# Reshaping a Minibinder for a Streptomyces Peptidase Inhibitor Family I36 Protein

The target is a peptidase inhibitor family I36 protein from Streptomyces, and the sequence shown may be one domain of it. The binder is a minibinder of 71 residues. Everything said here about structure or binding comes from computation, and no experiment has tested it.

Target sequence: MTNLFRSTRIKAAAAAASTVLLAGTGVTLGAAPAHAAKSDCPAGALCVWTQPDYRGTMGKVYGNNNDLTIYYAFNNVKSLYNNGNDCDVAIYTGKNRSGYSMTIDRGDAIPELSVNSVFYNDIASNYWSCPWPA

Starting binder sequence: QEQLYLEVYEEISGKRYRVRMPLTPEQQQQLQQQGGGNQKQFQQQIQQQFQQQQRRRRRDQQQQQQQQRRQ

Here is the predicted structure of the unmutated complex.
Amino acid sequence: MTNLFRSTRIKAAAAAASTVLLAGTGVTLGAAPAHAAKSDCPAGALCVWTQPDYRGTMGKVYGNNNDLTIYYAFNNVKSLYNNGNDCDVAIYTGKNRSGYSMTIDRGDAIPELSVNSVFYNDIASNYWSCPWPA
Amino acid sequence: QEQLYLEVYEEISGKRYRVRMPLTPEQQQQLQQQGGGNQKQFQQQIQQQFQQQQRRRRRDQQQQQQQQRRQ
């Protein structure tokens, strides 16, 4: 069954124990910073997740987008993060900057959209507002 | 932009967020008839209507989730 593991490789049990102790902070598994953290969102991006607290499938976009409905995550949004370098971002419920809109300040995040929010599962376009005018 | 908007609020996770709501043609007409005299009352009325819609959205989402669990 696992004879190869017992006879030759089992001496690495000390390494497995130390790995288990690191994963033993898995008592806080849902709080593991790298797994569900905003840190998965690259610099310069607007990111959304299909579950609260930055969990599930992440979607990310750069720049201005007229139609985010082509991305699964933006149709299923439960949390979001503006990791833009310098700019606030406006999110819209409609394509082409239509419908309801909200501005997310640079560095701000919403860890859980309320189910009654107009943006719950519904971000269809975005537009950055930078301090530098073109 | 040609579309008129009114700022309303959503409360999300204990924070208040400003939301720009597009006015319907009927609401835009009502605003023009006010002439600026009753803008606070118009704002309060629209905010109340927006909150009413949010309560309906919550009920609809909860009902939809119940039906999906039964299937």
């Amino acid at each position: 069954m696992t004879n190869l593991f017992r006879s030759t490789r089992i001496k690495a049990a000390a390494a497995a124990a130390s790995t288990v102790l690191l994963a033993g902070t898995g008592v806080t598994l849902g709080a593991a910073p790298a797994h569900a953290a905003k840190s998965d969102c690259p610099a310069g991006a607007l990111c959304v997740w299909t579950q609260p607290d930055y969990r599930g499938t992440m979607g990310k976009v750069y720049g201005n987008n007229n139609d985010l409905t082509i991305y699964y995550a933006f149709n299923n949004v439960k949390s979001l993060y503006n990791n833009g370098n310098d700019c606030d971002v406006a999110i819209y419920t409609g394509k082409n900057r239509s419908g309801y809109s909200m501005t997310i300040d640079r560095g701000d995040a919403i860890p859980e959209l309320s189910v009654n929010s107009v943006f719950y599962n519904d971000i269809a376009s975005n537009y950055w507002s930078c301090p530098w005018p073109a | 932009q040609e579309q008129l908007y009114l700022e309303v609020y959503e409360e999300i996770s204990g924070k208040r967020y400003r939301v720009r709501m597009p006015l319907t043609p009927e609401q835009q007409q009502q605003l023009q008839q006010q002439g600026g005299g009753n803008q606070k009352q118009f704002q309060q009325q629209i905010q109340q209507q927006f909150q009413q819609q949010q309560r309906r959205r919550r009920r609809d989402q909860q009902q939809q989730q119940q039906q999906q669990r039964r299937q």

The site lies on the target between Arg97 and Tyr120. Strand residues Ser101, Met102, Asp108, Ala109 and Ile110 form part of it, and loops supply the rest, notably Tyr100, Pro111 and the stretch from Glu112 to Tyr120. It offers aromatic and greasy surface, one acidic residue (Asp108) and many exposed backbone groups.

The starting binder met this site with two strands and its second helix. On the strands, the side chain of Glu10 hydrogen-bonded to target Ser117 and to the backbone of target Val118, while Val19 lay against target Tyr100 and Phe119. On the helix, Phe50 covered target Tyr100 and Val118, and Gln54 and Arg57 reached the backbone around target Asn116. This design was the first parent, the reference for each step until a better one replaced it.

## Step 1: histidine in place of Tyr5 and Ser13, valine in place of Pro22, methionine in place of Phe50

Together, these four mutations were predicted to be severely damaging, and the parent was kept. In the parent, Pro22 lay against target Gly99 and Tyr100, and Phe50 against target Tyr100 and Val118. Tyr5 and Ser13 made only marginal contact. The model gave no reliable placement for the variant, so its new contacts cannot be read. Losing the ring at position 50 may have contributed, but this step could not separate the four changes.

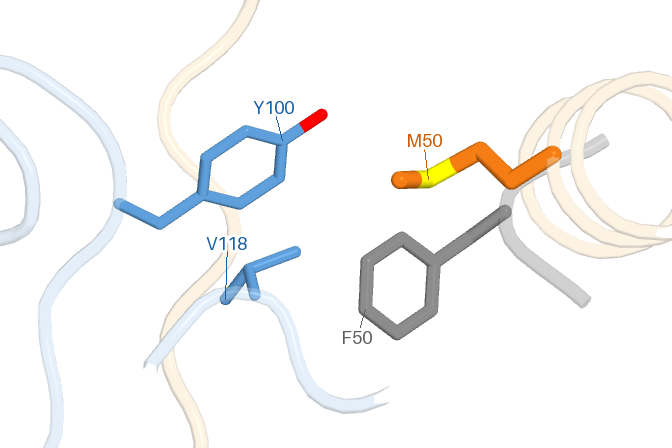
Close-up of methionine (orange) in place of Phe50 (gray), laid onto the earlier design's pose, with target Tyr100 and Val118 in blue. These views use one predicted model apiece and draw its polar contacts as dashes; some don't hold up in repeat predictions, and the text doesn't count them.

## Step 2: histidine in place of Gln61

This single mutation was predicted to be advantageous, and the variant became the new parent. Gln61, on the second helix, had only grazed target Val115 and Tyr120. His61 settled against Val115, and nearby Arg58 gained a hydrogen bond to target Asn116. A likely reason is that histidine's flat aromatic ring covers a nonpolar neighbor better than glutamine's amide does.

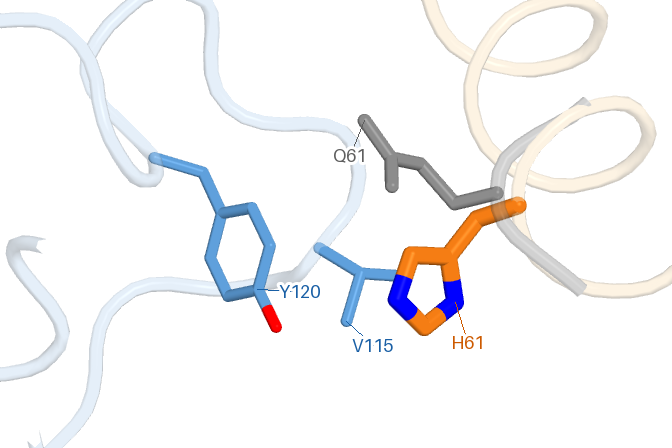
Close-up of histidine in place of Gln61, with target Val115 and Tyr120.

## Step 3: alanine in place of Val19

This mutation alone was expected to reduce affinity drastically, so the parent stayed. Val19 sits on the second strand, where it had rested against target Tyr100 and Phe119. With alanine there, the binder could no longer be placed with confidence. Alanine is smaller, and it probably left too little nonpolar surface to cover the two target rings.

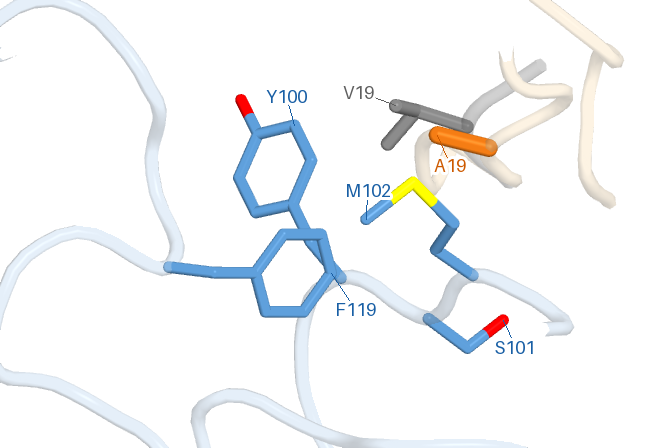
Close-up of alanine in place of Val19, with target Tyr100, Ser101, Met102 and Phe119.

## Step 4: methionine in place of Phe50

On its own, this mutation was predicted to be highly damaging, and the parent was retained. Phe50 had covered target Tyr100 and Val118 from the second helix, and the variant had no trustworthy pose. Methionine is also nonpolar, so greasiness alone does not seem to be enough; the aromatic ring facing Tyr100 probably mattered. The result also shows that this change could have been sufficient to spoil the first step.

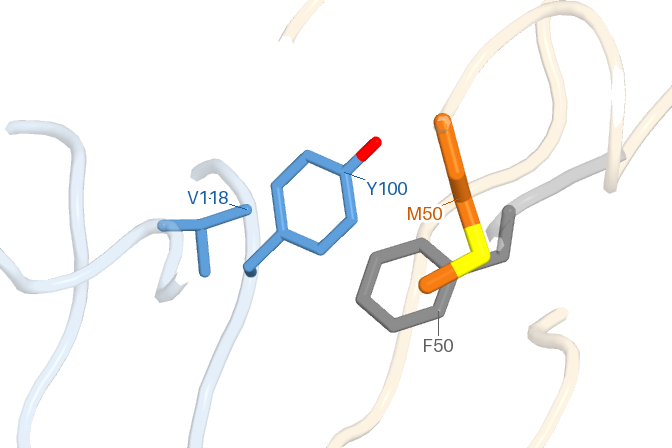
Close-up of methionine in place of Phe50, with target Tyr100 and Val118.

## Step 5: lysine in place of Glu10, phenylalanine in place of Pro22, lysine in place of Arg58

The trio was expected to reduce affinity sharply, and the parent did not change. Glu10 had bonded to target Ser117 and the backbone of Val118, Pro22 had touched Gly99 and Tyr100, and Arg58 had bonded to Asn116. None of these contacts could be confirmed in the variant, which lacked a dependable pose. Reversing the charge at position 10 is a plausible contributor, though the blame cannot be divided among the three.

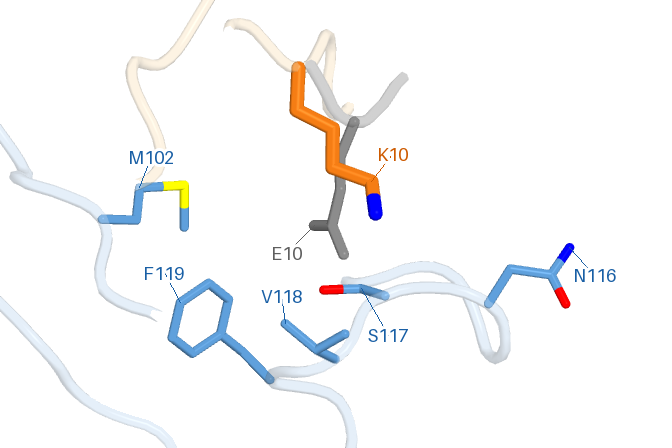
Close-up of lysine in place of Glu10, with target Met102, Asn116, Ser117, Val118 and Phe119.

## Step 6: valine in place of Glu10, threonine in place of Ser13, glutamate in place of Arg20, alanine in place of Met21

This combination was predicted to be strongly damaging, leaving the parent in place. The binder adopted a different pose, in which Val10 met target Ala12, far along the chain from Ser117. Thr13 touched Pro111 where Ser13 had bonded to the backbone of Glu112. Glu20 kept the backbone pairing with Ser101, and Ala21 still touched Tyr100. Valine cannot form the side-chain hydrogen bonds that Glu10 had made, which may have helped to loosen the original pose, but four changes were in play.

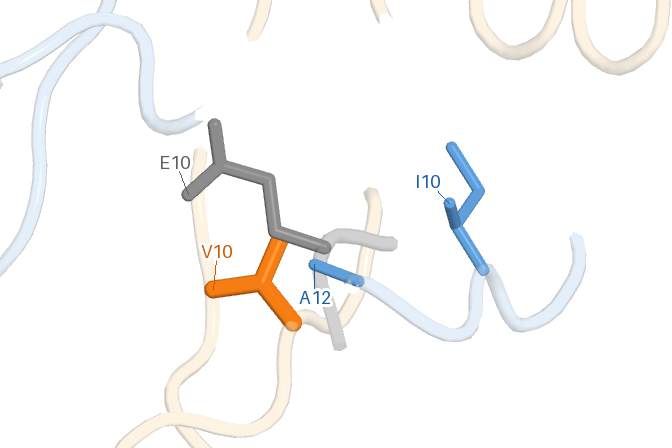
Close-up of valine in place of Glu10, the old binder laid onto the new pose, with target Ile10 and Ala12.

## Step 7: arginine in place of His61

This mutation was expected to reduce affinity greatly, and the parent held. His61 had rested on target Val115. Arg61 turned to Tyr120 instead, touching it and hydrogen-bonding to its backbone, while the whole binder shifted. Arg57 gained a salt bridge with target Asp122 but let go of Asn116, and Pro22 lost Tyr100. Arginine's length and charge probably suit the spot beside Val115 poorly, and the new polar contacts did not make up for it.

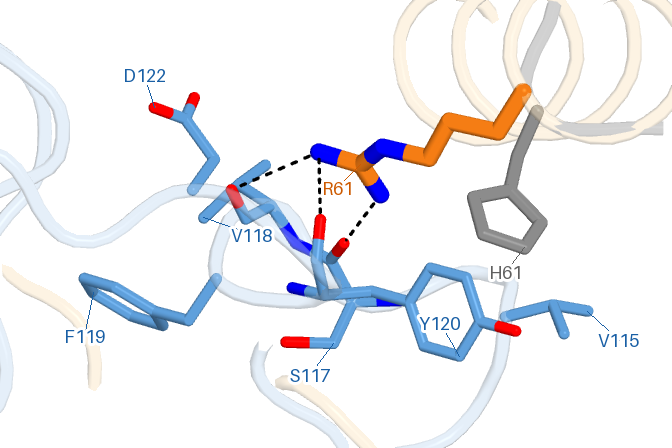
Close-up of arginine in place of His61, the old binder laid onto the new pose, with target Val115, Ser117, Val118, Phe119, Tyr120 and Asp122.

## Step 8: threonine in place of Glu10, methionine in place of Tyr17, tyrosine in place of Pro22 and Phe50

As a set, these four were predicted to be very damaging, so the parent remained. They altered the anchor at Glu10, the contact of Tyr17 with target Met102 and Ile110, and the surfaces that Pro22 and Phe50 laid against Tyr100. No believable pose emerged. With so many contact positions changed at once, the result cannot be traced to any one of them.

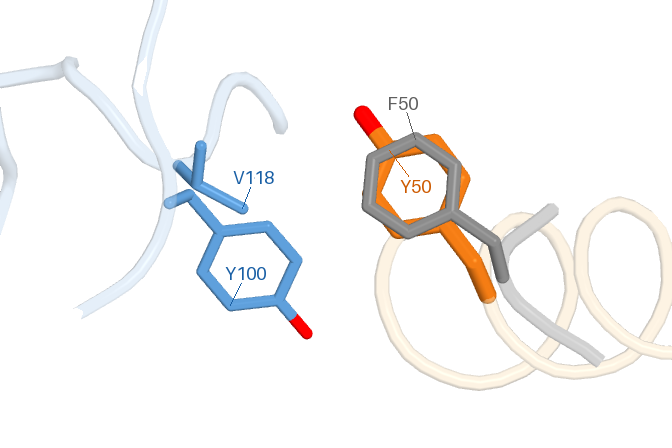
Close-up of tyrosine in place of Phe50, laid onto the earlier design's pose, with target Tyr100 and Val118.

## Step 9: isoleucine in place of Glu2, arginine in place of Tyr17, lysine in place of Arg58

This trio was expected to enhance affinity, and it became the new parent. Arg17, on the second strand, kept the contact with target Met102 and Ile110 and added a salt bridge with Asp108 and a side-chain hydrogen bond to the backbone of Ala109. Lys58 still touched Asn116 but lost its hydrogen bond, and position 2 had no steady contact before or after. Opposite charges make Arg17 the likeliest source of the gain, although it was not tested alone.

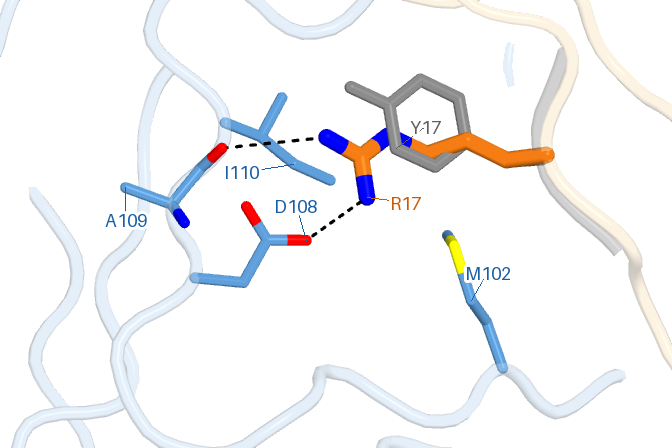
Close-up of arginine in place of Tyr17, with target Met102, Asp108, Ala109 and Ile110.

## Step 10: asparagine in place of Tyr5, glutamine in place of Val19, threonine in place of Arg20

These three were predicted to be severely damaging together, and the parent was kept. Gln19 touched target Met102 and Phe119 but no longer Tyr100. Thr20 preserved the backbone pairing with Ser101 and lost the side-chain hydrogen bond that Arg20 had made there. Elsewhere, Glu10 lost its bond to the backbone of Val118, and Phe50 lost Val118. Polar glutamine is probably a poor match for this aromatic patch, but the other two changes may have played a part.

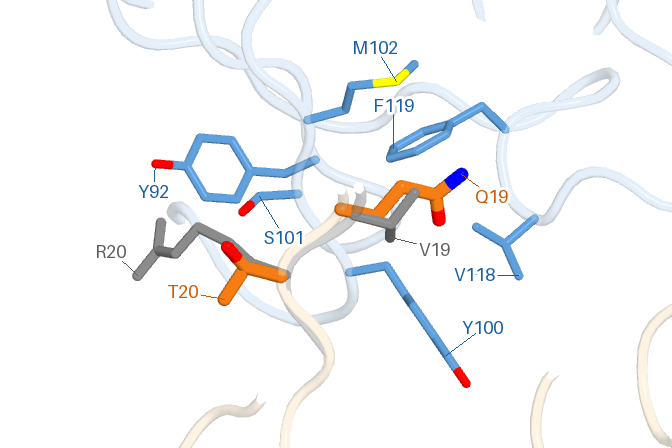
Close-up of glutamine in place of Val19 and threonine in place of Arg20, with target Tyr92, Tyr100, Ser101, Met102, Val118 and Phe119.

## Step 11: asparagine in place of Ser13 and Gln34, glutamate in place of Gln39, histidine in place of Phe50

The group was expected to reduce affinity, though not as drastically as some earlier ones, and the parent stayed. Asn13 kept target Pro111 but lost the hydrogen bond to the backbone of Glu112. His50 kept Tyr100 and gave up Val118, and Arg17 lost its bond to Ala109. Ile12 gained Met102 and Ser117. Positions 34 and 39 made no steady contact either way. The lost contacts fit the decline, but do not show which mutation caused it.

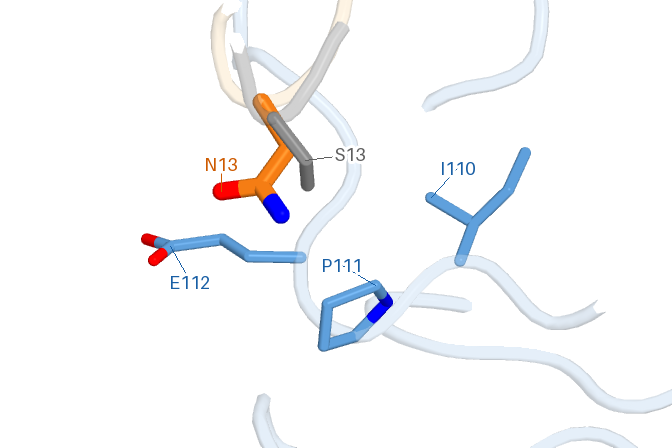
Close-up of asparagine in place of Ser13, with target Ile110, Pro111 and Glu112.

## Step 12: glutamine in place of Arg18, methionine in place of Phe50, glycine in place of Gln54, aspartate in place of His61

This set was predicted to be highly damaging, and the parent did not move. Three of the positions had clear roles: Phe50 on target Tyr100 and Val118, Gln54 bonded to the backbone of Asn116, and His61 on Val115 and Tyr120. The variant's pose was too uncertain to read. Methionine at position 50 had already failed alone on an earlier parent, so it may have weighed heavily here too.

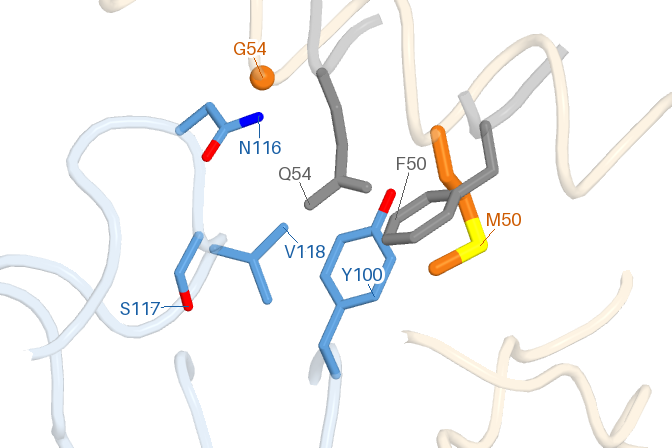
Close-up of methionine in place of Phe50 and glycine in place of Gln54, laid onto the earlier design's pose, with target Tyr100, Asn116, Ser117 and Val118.

## Step 13: tyrosine in place of Phe50

Alone, this mutation was expected to reduce affinity, and the parent was retained. Tyr50 still lay against target Tyr100 but lost Val118. Hydrogen bonds from Glu10, Glu11 and Gln54 to the target also disappeared, while Lys15 gained a salt bridge with Asp108. Tyrosine keeps the ring but adds a polar hydroxyl, which may sit less comfortably near nonpolar Val118.

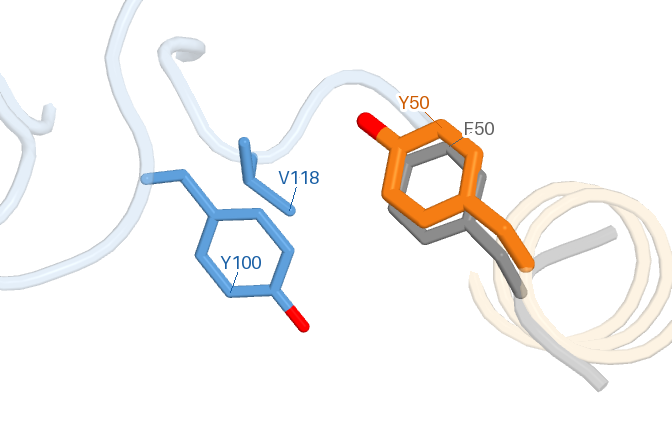
Close-up of tyrosine in place of Phe50, with target Tyr100 and Val118.

## Step 14: leucine in place of Glu11

This mutation was predicted to be tolerated, with affinity about unchanged, so the parent was not replaced. Position 11, on the first strand, hydrogen-bonded to target Ser114 through its own backbone, and that bond survived. Neighboring Ile12 lost its contact with Ile110. Because the bond does not use the side chain, swapping glutamate for leucine probably cost little.

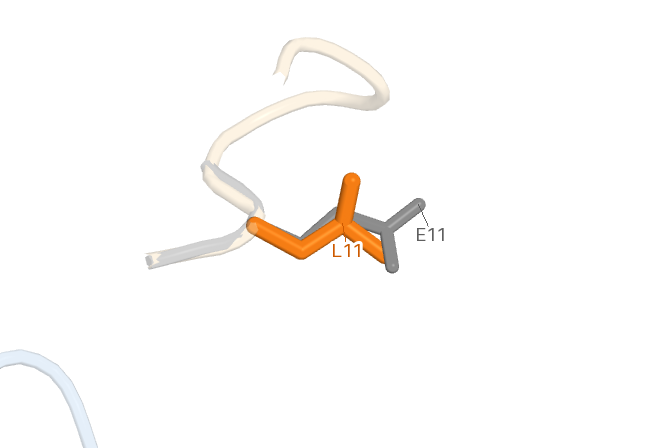
Close-up of leucine in place of Glu11, where no target residue is close enough to be drawn.

## Step 15: aspartate in place of Glu11, valine in place of Arg20, alanine in place of Phe50, glutamate in place of Arg57

The four together were expected to reduce affinity severely, and the parent held. Arg20 had bonded to target Ser101, Phe50 had covered Tyr100 and Val118, and the side chain of Arg57 had reached the backbone of Asn116 and Ser117. The variant had no pose worth interpreting. Alanine removes the ring at position 50, and glutamate reverses the charge at position 57; either could have hurt, but neither was isolated.

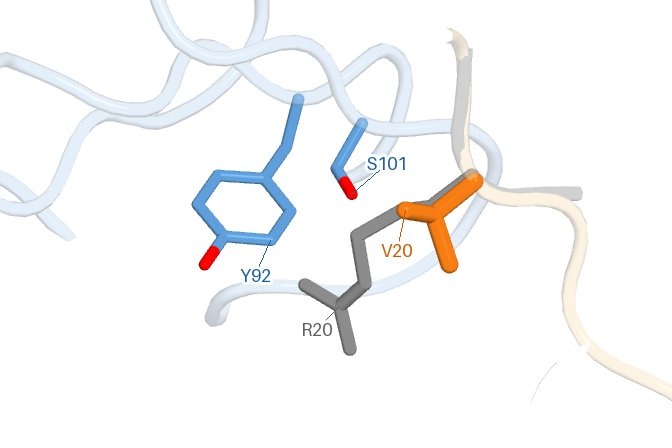
Close-up of valine in place of Arg20, with target Tyr92 and Ser101.

## Step 16: serine in place of Glu11, leucine in place of Gln54, asparagine in place of Arg57, threonine in place of Lys58

This quartet was predicted to be strongly damaging, and the parent remained. The pose shifted. Leu54 touched target Asn116, Ser117 and Val118, and Asn57 bonded to the backbone of Val115 and Ser117, yet Ser11 and Thr58 had no steady contact. Glu10 lost all its bonds to Ser117 and Val118. The new helix contacts evidently did not compensate in the prediction, and no single mutation can be held responsible.

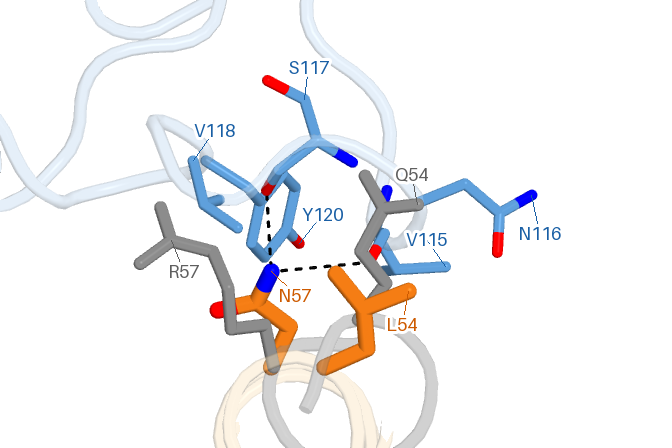
Close-up of asparagine in place of Arg57 and leucine in place of Gln54, the old binder laid onto the new pose, with target Val115, Asn116, Ser117, Val118 and Tyr120.

## Step 17: histidine in place of Gln67

This mutation was predicted to be neutral, and the parent was kept. Position 67, late in the second helix, had no steady contact with the target as glutamine and gained none as histidine. A side chain that stays clear of the interface would be expected to matter little.

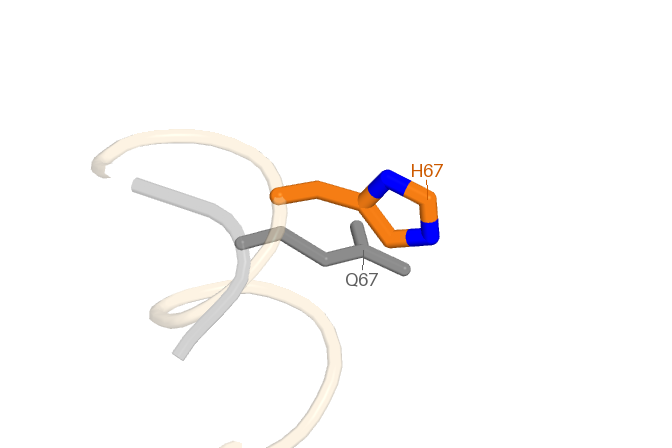
Close-up of histidine in place of Gln67, where no target residue is close enough to be drawn.

## Step 18: asparagine in place of Glu7, lysine in place of Met21, histidine in place of Phe50, glutamate in place of Gln53

Together, these mutations were expected to enhance affinity, and the variant became the new parent. Lys21 and His50 both still touched target Tyr100, while positions 7 and 53 made no steady contact. His50 gave up Val118, but Arg57 picked it up, and Ile12 gained Met102. Two hydrogen bonds to the target's backbone, from Arg17 and Gln54, were lost. The contacts do not clearly explain the gain, and histidine at position 50 had been part of a losing group earlier, so it cannot take the credit alone.

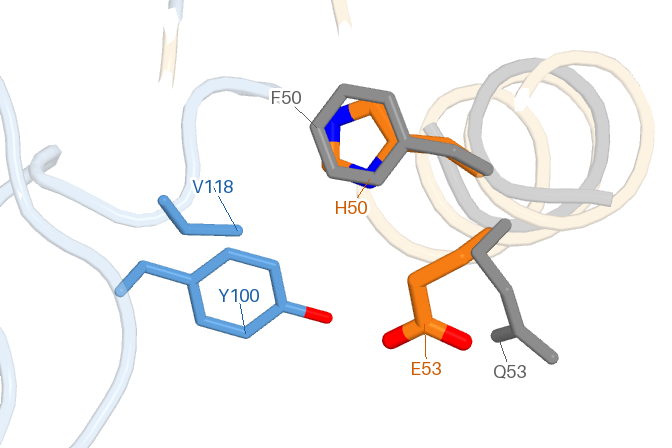
Close-up of histidine in place of Phe50 and glutamate in place of Gln53, with target Tyr100 and Val118.

## Step 19: histidine in place of Ser13

This mutation was predicted to be tolerated, with no real change in affinity, and the parent stayed. Ser13 had touched target Pro111 and hydrogen-bonded to the backbone of Glu112. His13 lost that bond but lay against both residues, and Arg57 exchanged its contact with Val118 for hydrogen bonds to the backbone of Asn116 and Ser117. The larger ring probably offset the lost bond with added contact.

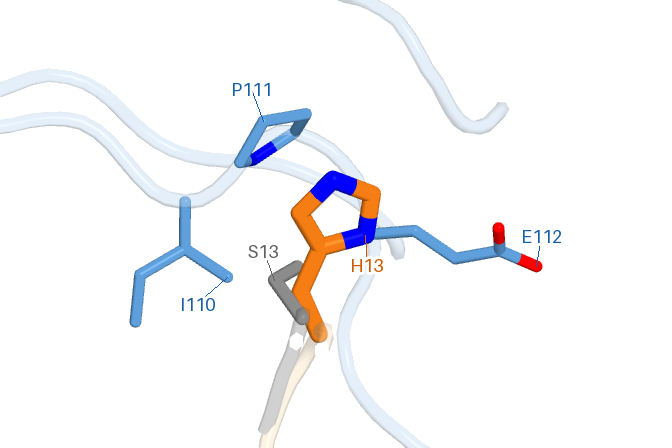
Close-up of histidine in place of Ser13, with target Ile110, Pro111 and Glu112.

## The best design

The best design was the variant from step 18, which carried the mutations of steps 2, 9 and 18. It was predicted to bind far better than the starting binder, with a confidently modelled interface.

Final binder sequence: QIQLYLNVYEEISGKRRRVRKPLTPEQQQQLQQQGGGNQKQFQQQIQQQHQQEQRRRKRDHQQQQQQQRRQ

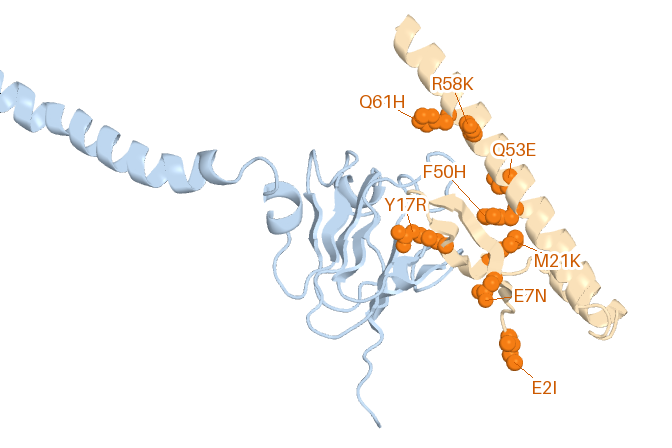
The whole final complex, with the target in pale blue, the binder in pale orange, and the side chains that differ from the start as orange spheres.

## What this target wants from a binder

The predictions favor a compact nonpolar side chain at position 19, facing target Tyr100 and Phe119. Valine served there; alanine failed alone, and glutamine failed in a group. Position 50, also facing Tyr100, favors a ring. Phenylalanine worked, tyrosine was worse, and methionine failed alone. Histidine appeared in one losing group and one winning group, so its value depends on its surroundings or its companions.

At position 61, histidine beside target Val115 and Tyr120 is favored over glutamine and strongly over arginine. At position 17, arginine is favored for its charge opposite Asp108, although it arrived with two other mutations.

Glu10 looks worth keeping for its hydrogen bonds to Ser117 and the backbone of Val118. Every replacement coincided with a large predicted loss, but always in company. The same caution applies to Pro22 against Gly99 and Tyr100, and to the polar side chains of Gln54 and Arg57 near Asn116.

There is more freedom where the side chain does little. Leucine was tolerated at position 11, where the backbone makes the bond, as were histidine at position 13 and at position 67. Overall, the predictions advise against shrinking the nonpolar contact at position 19, removing the ring at position 50, or changing several contact residues at once.